# Nanobody variants against a DUF86 domain-containing protein

The target was a DUF86 domain-containing protein from Microbacteriaceae.

Target sequence: MISSPDRAERWLADLDAALTASAELVSRGREAFDGDPALPLAFEALANRVGDLSKRLVAYDGQRFHEVEFSLAAKNRDFVVHHYDRLDRETLWQTVTRSFPLLHSLVQRHRVAP

Starting nanobody, numbered sequentially along the chain: QVQLVESGGGLVQAGGSLRLSCAASGRTSGIKLLGWFRQAPGKEREFVAVVLWRNGITDYAHSVKGRFTISRDNAKNTVYLQMNSLKPEDTAVYYCAVSPIFSFRGESVYWGQGTQVTVSS

Co-folded model of the target and the binder:
């Protein structure tokens, strides 16, 4: 349990949790994504949360969190949120299936070697 | 397959300017990111600048913000790095990179061969 005031460790833990939840939803597969309208909404909410947490990390300590993937997650969240075009579902799927696992590995490295 | 060719490197005095170019050819559909990285002797490759292909949003490493500008020419499939107020610390091989996802990590990233930039004091 983290009760300390270290905000970065809390945000890294929250980011890890959001990315884990995304991976669990991804495991349901593309057919589920195409056929269940709740899944694109859930992924959108997770992308917003991942982007917000990444933005906080960069703003808090940009030298520590200097990897461009944190900034890209923040900017991708802004892109996804502002482009609720139903035809852009492929970008959302690629983000959660390809970009998020790479960001997840980076987050785990920061949690191990702060 | 994407091929990337960097050009514009060279020797320049501190305080000077250079403009790097990276021409992309081959299957360029699906590109999401275009960027520049650099690697100085004995150091790891580091991020310099990125532009998002679709909307033109940019980002920069802290060490170059305000001095370097990334831009693109969609008609020529070319990305540029304008480097002003160059310092000896900017000496490195500069690599162009493109990615079909919102990361420069992983095996789907295409890298150029690099162009040397040397900044003398």
């Amino acid at each position: 349990m983290i009760s300390s005031p270290d905000r970065a460790e809390r945000w890294l833990a929250d980011l890890d949790a959001a990315l884990t939840a995304s991976a669990e939803l991804v495991s349901r597969g593309r057919e589920a994504f195409d056929g269940d309208p709740a899944l694109p909404l859930a992924f959108e909410a997770l992308a917003n949360r991942v982007g917000d947490l990444s933005k906080r990390l960069v703003a808090y300590d940009g030298q520590r969190f200097h990897e461009v993937e944190f900034s890209l997650a923040a900017k991708n969240r802004d892109f996804v949120v502002h482009h609720y075009d139903r035809l852009d579902r492929e970008t959302l799927w690629q983000t959660v299936t390809r970009s998020f696992p790479l960001l997840h590995s980076l987050v785990q490295r920061h949690r191990v070697a702060p | 397959q994407v091929q990337l060719v960097e050009s514009g490197g060279g020797l320049v005095q501190a305080g000077g300017s250079l403009r790097l170019s990276c021409a992309a050819s081959g299957r360029t559909s699906g590109i999401k990111l275009l960027g520049w990285f650099r690697q100085a002797p004995g150091k790891e490759r580091e991020f310099v600048a990125v532009v998002l292909w679709r909307n033109g949003i940019t980002d920069y490493a802290h060490s170059v913000k305000g001095r370097f500008t990334i831009s693109r020419d969609n008609a020529k499939n070319t990305v540029y790095l304008q480097m002003n107020s160059l310092k000896p610390e900017d000496t490195a091989v500069y690599y162009c990179a493109v990615s079909p996802i919102f990361s420069f990590r992983g095996e789907s990233v295409y890298w150029g061969q690099g162009t040397q930039v040397t900044v003398s004091s």

All structures and outcomes here are computed predictions, and none was tested by experiment.

## CDR3 and the target's Glu69 and Leu72

The binder swap Ser103→Tyr was evaluated against the starting design, the initial template, and the predicted effect on binding was strongly unfavorable. This CDR3 serine had hydrogen-bonded to the target's Glu69. Tyrosine reached the target's Leu72, Ser99, Leu102 and Leu103 but gave up that bond, and the binder's Phe102 lost its backbone bond to Ser99. The extra contact apparently could not replace them.

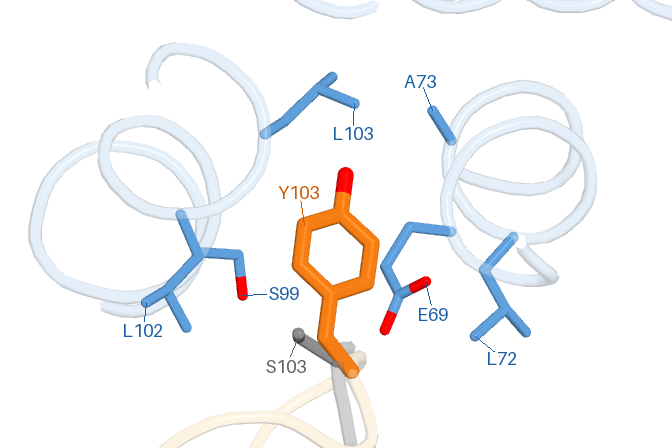
Ser103→Tyr near the target's Glu69, Leu72 and Leu102, with the old side chain gray, the new one orange and target residues blue. Here and below, any dashes link polar atoms that lie close in one sampled model; the text goes by what most predictions agree on, which may be fewer bonds.

With Leu33→Ile/Gly106→Ile in place, the binder appeared in the model to underperform the template. CDR1 position 33 still touched the target's Leu72, now joined by the binder's Val50, while CDR3 position 106 stayed peripheral. The binder's Phe104 lost its backbone hydrogen bond to the target's Glu69, a plausible cost that could not be assigned to either swap.

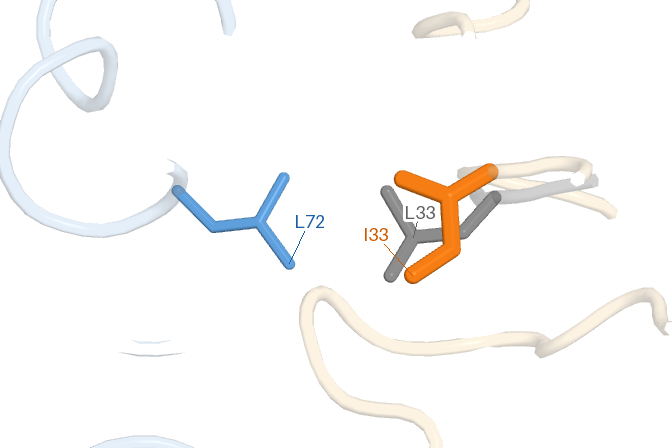
Leu33→Ile beside the target's Leu72.

Carrying Phe104→Leu, the nanobody was predicted to be a much weaker binder than the template. Phe104 had bonded to the target's Glu69 through its backbone, and the variant could not be placed reliably on the target. Leucine offers the same backbone groups, so the ring may have helped hold CDR3 in shape.

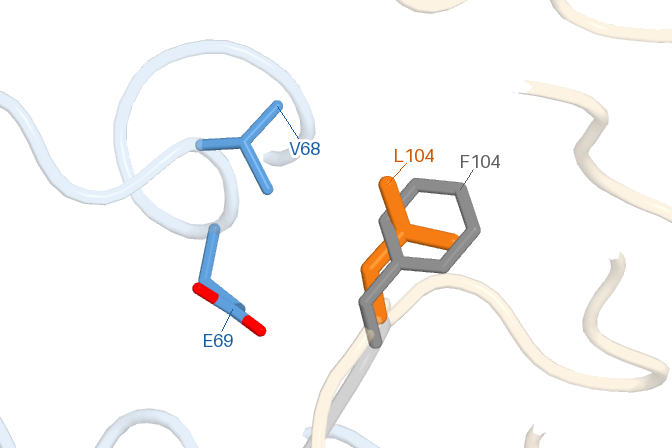
Phe104→Leu near the target's Val68 and Glu69.

The Ser103→Gly/Ser108→Gly variant was computed to bind far worse, with no dependable binding geometry. It removed the hydroxyl that had bonded to the target's Glu69, along with a glancing contact between position 108 and the target's Arg98. The glycines may also have made CDR3 too flexible.

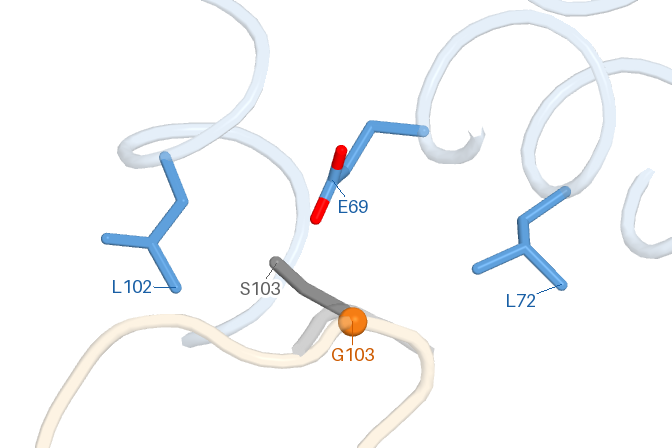
Ser103→Gly, overlaid on the earlier design's pose, with the target's Glu69, Leu72 and Leu102.

## The target's Phe79 and Asn76

With the template as the baseline, Arg54→Tyr raised predicted affinity, and the variant became the new template. This CDR2 arginine had rested against the target's Phe79 and formed a salt bridge with its Asp88. Tyrosine kept only the Phe79 contact, which suggested that here an aromatic partner was worth more than the charge pair.

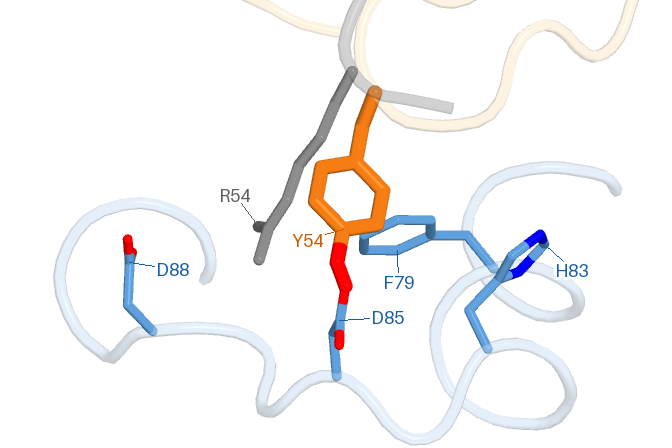
Arg54→Tyr with the target's Phe79, His83 and Asp88.

Phe102→Tyr was predicted to impair binding severely. Both residues at this CDR3 position lay against the target's Asn76 and made a backbone hydrogen bond to its Ser99, so the contacts did not explain the loss. The added hydroxyl may have been hard to accommodate.

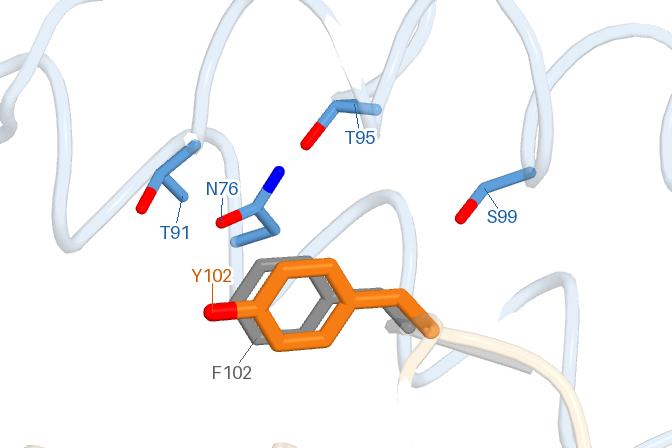
Phe102→Tyr among the target's Asn76, Thr91, Thr95 and Ser99.

## The target's Gln94, Arg98 and Lys75

For Pro100→Asn/Ser108→Asp, the computed effect on binding was favorable, and both CDR3 swaps entered the template. Proline had only grazed the target's Gln94 and Arg98, whereas asparagine made a backbone hydrogen bond to Gln94, which the binder's Ile101 now touched too. At 108, a hydrogen bond to Arg98 became a salt bridge. Freeing the backbone from proline's ring and pairing opposite charges could each have helped.

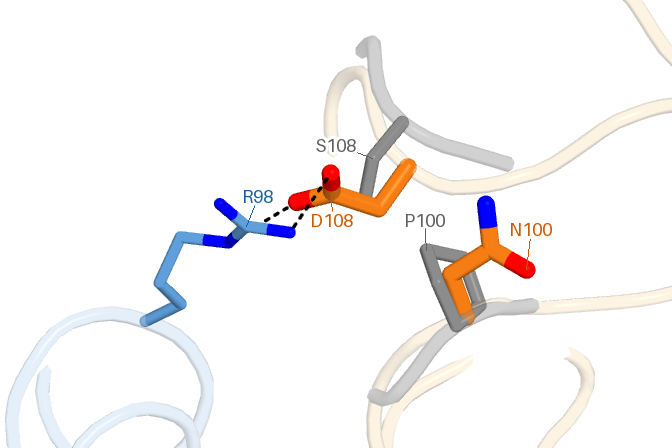
Pro100→Asn/Ser108→Asp with the target's Arg98.

With Ile101→Gln/Asp108→Tyr, the binder was expected to fall far short of the template. Ile101 had leaned on the target's Gln94 and Arg98, and Asp108 had paired with that arginine's charge. The variant gave up both the hydrophobic side chain and the acid, and the model found no convincing fit.

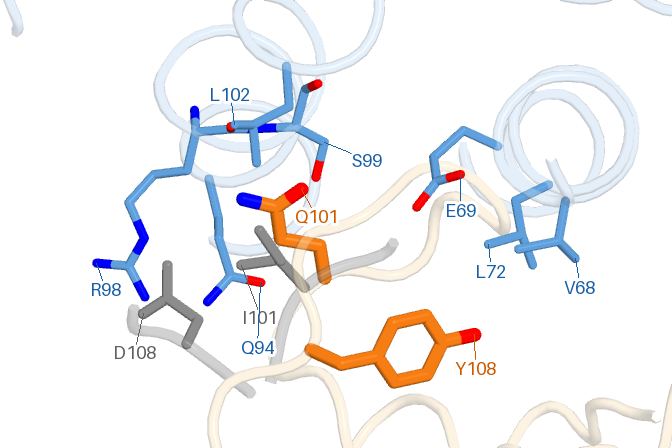
Ile101→Gln/Asp108→Tyr, overlaid on the earlier design's pose, with target residues including Gln94 and Arg98.

Asp59→Asn probably made a much weaker binder, according to the model. This CDR2 aspartate had hydrogen-bonded to the target's Ser71 and lain against its Lys75. Asparagine kept both contacts and even added a hydrogen bond to Lys75. As the two side chains are similar in shape, the lost negative charge beside the lysine was the likeliest cause.

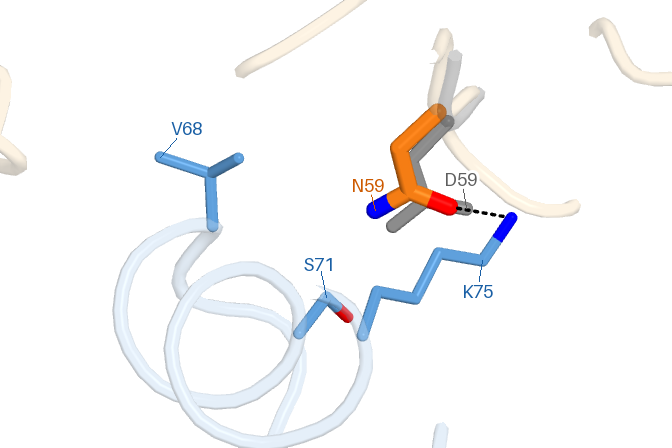
Asp59→Asn with the target's Val68, Ser71 and Lys75.

The Tyr54→Arg/Asp108→Glu variant bound far worse in the prediction. Arg54 stayed on the target's Phe79 and regained the salt bridge to Asp88, while Glu108 kept the bridge to the target's Arg98 and also lay along that side chain. The contacts showed no obvious defect, and neither swap could be blamed alone.

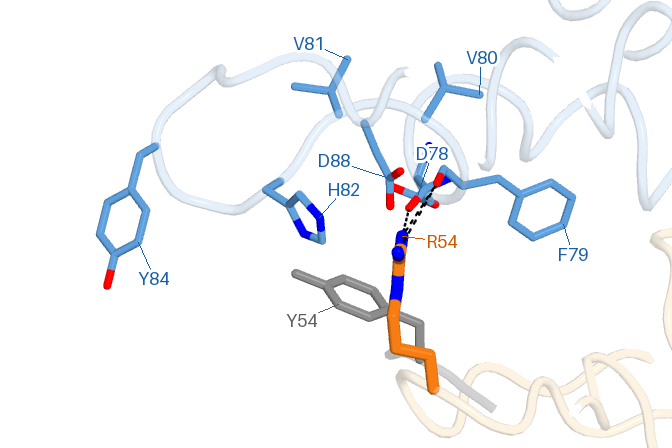
Tyr54→Arg with target residues including Phe79, Tyr84 and Asp88.

Relative to the template, Ile101→Ala sharply lowered modelled affinity. Isoleucine had fitted snugly against the target's Gln94 and Arg98, but alanine only brushed Arg98 and Ser99. The binder's Asn100 also lost its backbone bond to Gln94, although its Ser103 gained contact with the target's Leu102. Isoleucine's bulk seemed to seat this stretch of CDR3.

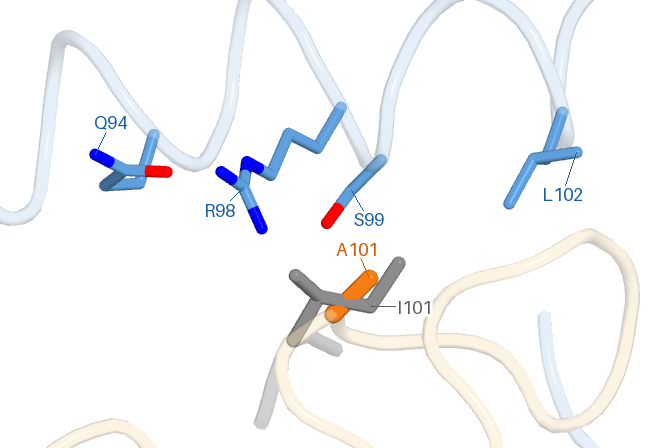
Ile101→Ala with the target's Gln94, Arg98, Ser99 and Leu102.

## CDR3 positions 103 and 105

Ser103→Gly/Arg105→Tyr was expected to damage binding badly. The binder's Arg105 had formed a salt bridge with the target's Glu69 and stretched across its Leu102 and Leu106, despite lying near the like-charged Arg109. With the serine also gone, both side chains that had bonded to Glu69 were missing, and no reliable complex emerged.

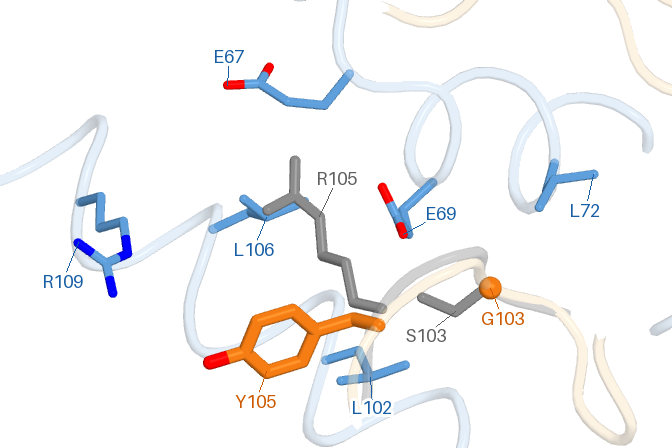
Ser103→Gly/Arg105→Tyr with the target's Glu69, Leu102, Leu106 and Arg109.

For Ser103→Ile/Asp108→Glu, the prediction was strongly unfavorable. Isoleucine touched the target's Glu69, Ser99, Leu102 and Leu103 but could not hydrogen-bond to the glutamate. Glu108 kept the salt bridge to the target's Arg98, and the binder's Tyr54 gained a hydrogen bond to the target's His83. The pattern at 103 echoed the tyrosine variant, though the longer acid may have contributed.

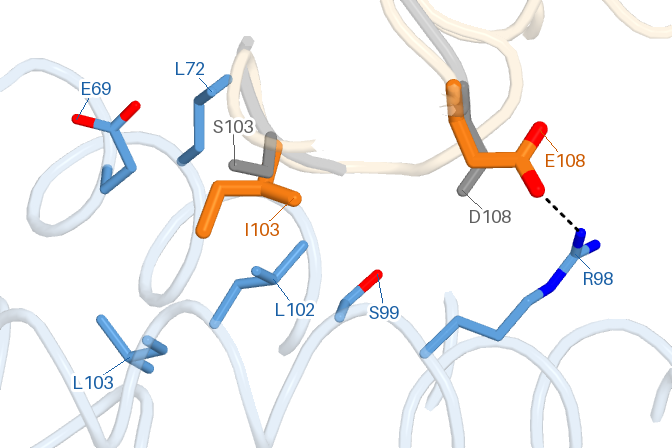
Ser103→Ile/Asp108→Glu with the target's Glu69, Arg98, Leu102 and Leu103.

With Ser103→Arg/Arg105→Lys in place, the modelled binder trailed the template by a wide margin and had no trustworthy placement. In principle, either new residue could have paired with the target's Glu69, as the old ones had. Arginine may have been too large for the serine's site, and lysine offers fewer hydrogen-bonding groups than arginine.

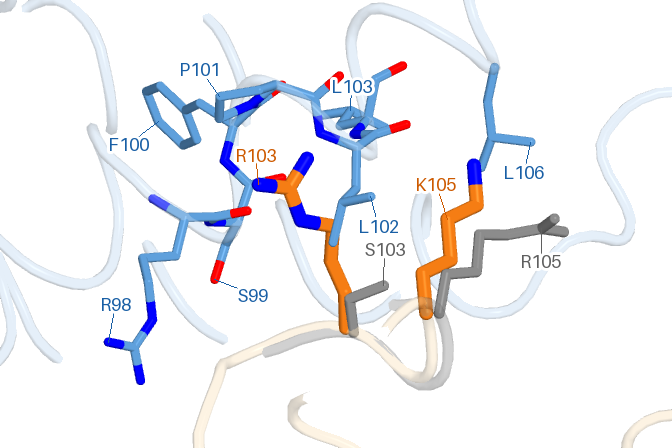
Ser103→Arg/Arg105→Lys, overlaid on the earlier design's pose, with target residues including Ser99, Leu102 and Leu106.

## The target's Leu72, Phe79 and Gln94

Carrying Leu33→Phe/Val50→Ile, the nanobody was computed to be a far weaker binder. Both larger residues stayed on the target's Leu72, and Ile50 in CDR2 also reached its Val68, as did the binder's framework Phe37. The binder's Asp59 gained a salt bridge to the target's Lys75, but Asn100 lost its backbone bond to the target's Gln94. The added bulk may have shifted the binder at the expense of CDR3.

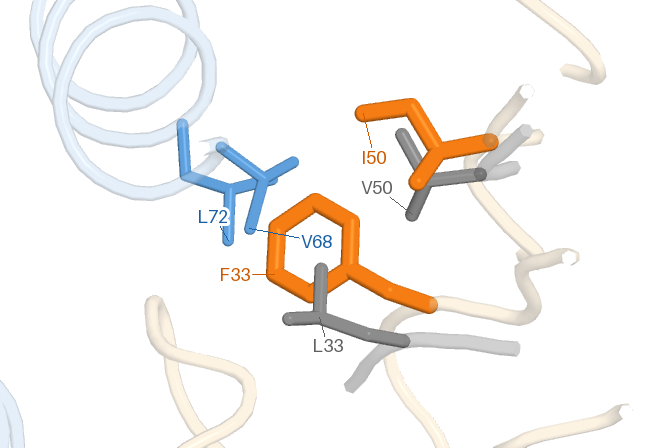
Leu33→Phe/Val50→Ile with the target's Val68 and Leu72.

The Leu52→Phe/Trp53→Arg variant was predicted to bind better and became the template. In CDR2, Leu52 had only skimmed the target's Leu72 and Lys75, while phenylalanine settled against both. A broad ring suits a leucine and the hydrocarbon stem of a lysine. Position 53 made no lasting target contact before or after, so Phe52 was the more visible explanation, though it was not tried alone.

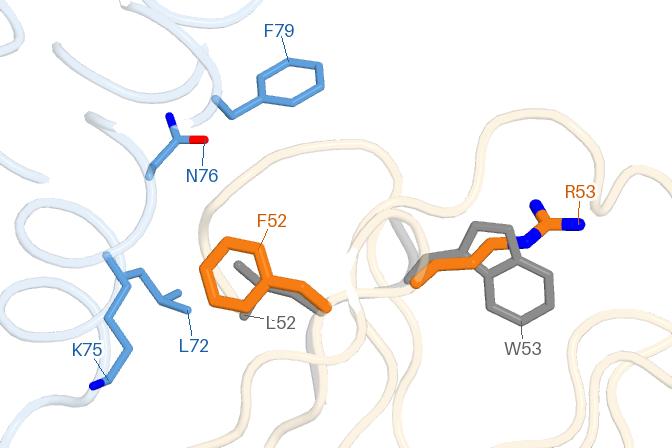
Leu52→Phe/Trp53→Arg with the target's Leu72, Lys75, Asn76 and Phe79.

Tyr54→Arg/Glu107→Asp kept computed affinity near baseline and was not adopted. Arg54 touched the target's Phe79 as tyrosine had, this time without a salt bridge to Asp88, and neither acid at CDR3 position 107 engaged the target consistently. Tyrosine's earlier advantage may therefore have depended on its neighbors, unless the swap at 107 masked it.

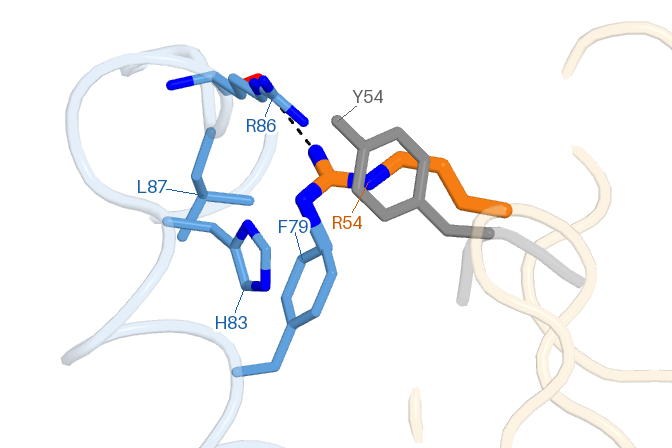
Tyr54→Arg with the target's Phe79, His83, Arg86 and Leu87.

Asn100→Tyr made little predicted difference to binding, so the template kept asparagine. The backbone hydrogen bond to the target's Gln94 survived, although the binder's Lys32 lost its own bond to that residue. Position 100 seemed to act mainly through its backbone.

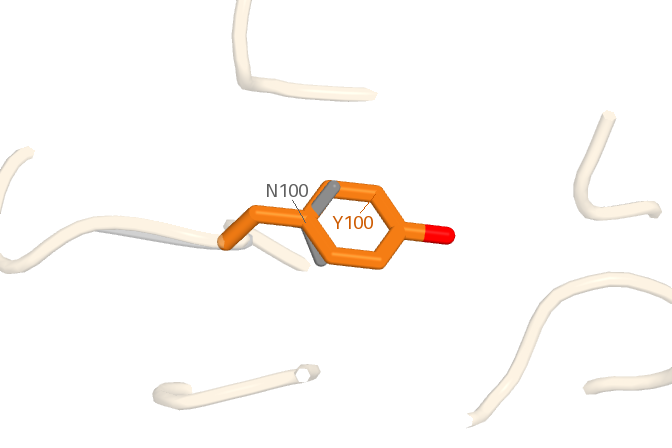
Asn100→Tyr, with no target residue close enough to be drawn.

## The interface as a whole

The best design carried Leu52→Phe/Trp53→Arg/Arg54→Tyr/Pro100→Asn/Ser108→Asp. It was predicted to bind far better than the starting nanobody, and its interface was modelled with confidence.

Final sequence: QVQLVESGGGLVQAGGSLRLSCAASGRTSGIKLLGWFRQAPGKEREFVAVVFRYNGITDYAHSVKGRFTISRDNAKNTVYLQMNSLKPEDTAVYYCAVSNIFSFRGEDVYWGQGTQVTVSS

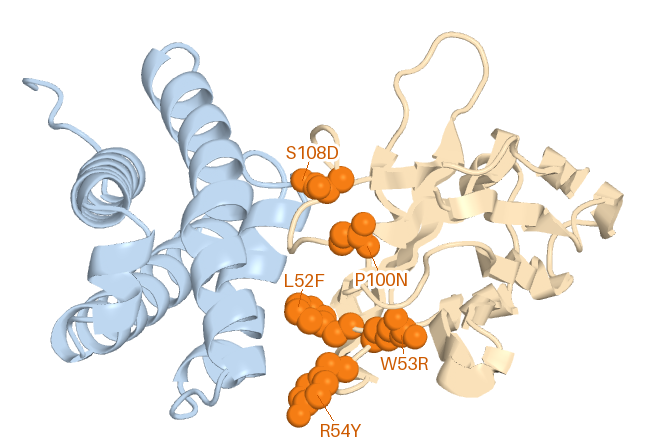
The final complex, with the target pale blue, the binder pale orange and side chains that differ from the start as orange spheres.

The predictions favored a CDR3 that gripped the target's helical surface at Glu69, using the binder's small, polar Ser103, the backbone of Phe104 and the positive charge of Arg105. They also favored phenylalanine over tyrosine at 102 and a bulky hydrophobic residue at 101, against the target's Gln94 and Arg98. The best design added a backbone bond to Gln94 from position 100, where asparagine or tyrosine served, and a short acid at 108 facing Arg98.

In CDR2, the predictions favored a negative charge at 59 beside the target's Lys75, and the Phe52/Arg53 pair, whose ring covered the target's Leu72 and Lys75. Position 54 met the target's Phe79, with tyrosine the safer choice and arginine tolerated in one setting.

The changes to avoid, on these predictions, were replacing Ser103 or Phe104, shrinking Ile101, neutralizing Asp59 and enlarging positions 33 and 50 together. Variants that replaced Arg105 or Asp108 also fared poorly, though always alongside another swap. Extra contacts were no guarantee of better predicted binding, particularly when CDR3 lost a hydrogen bond in exchange.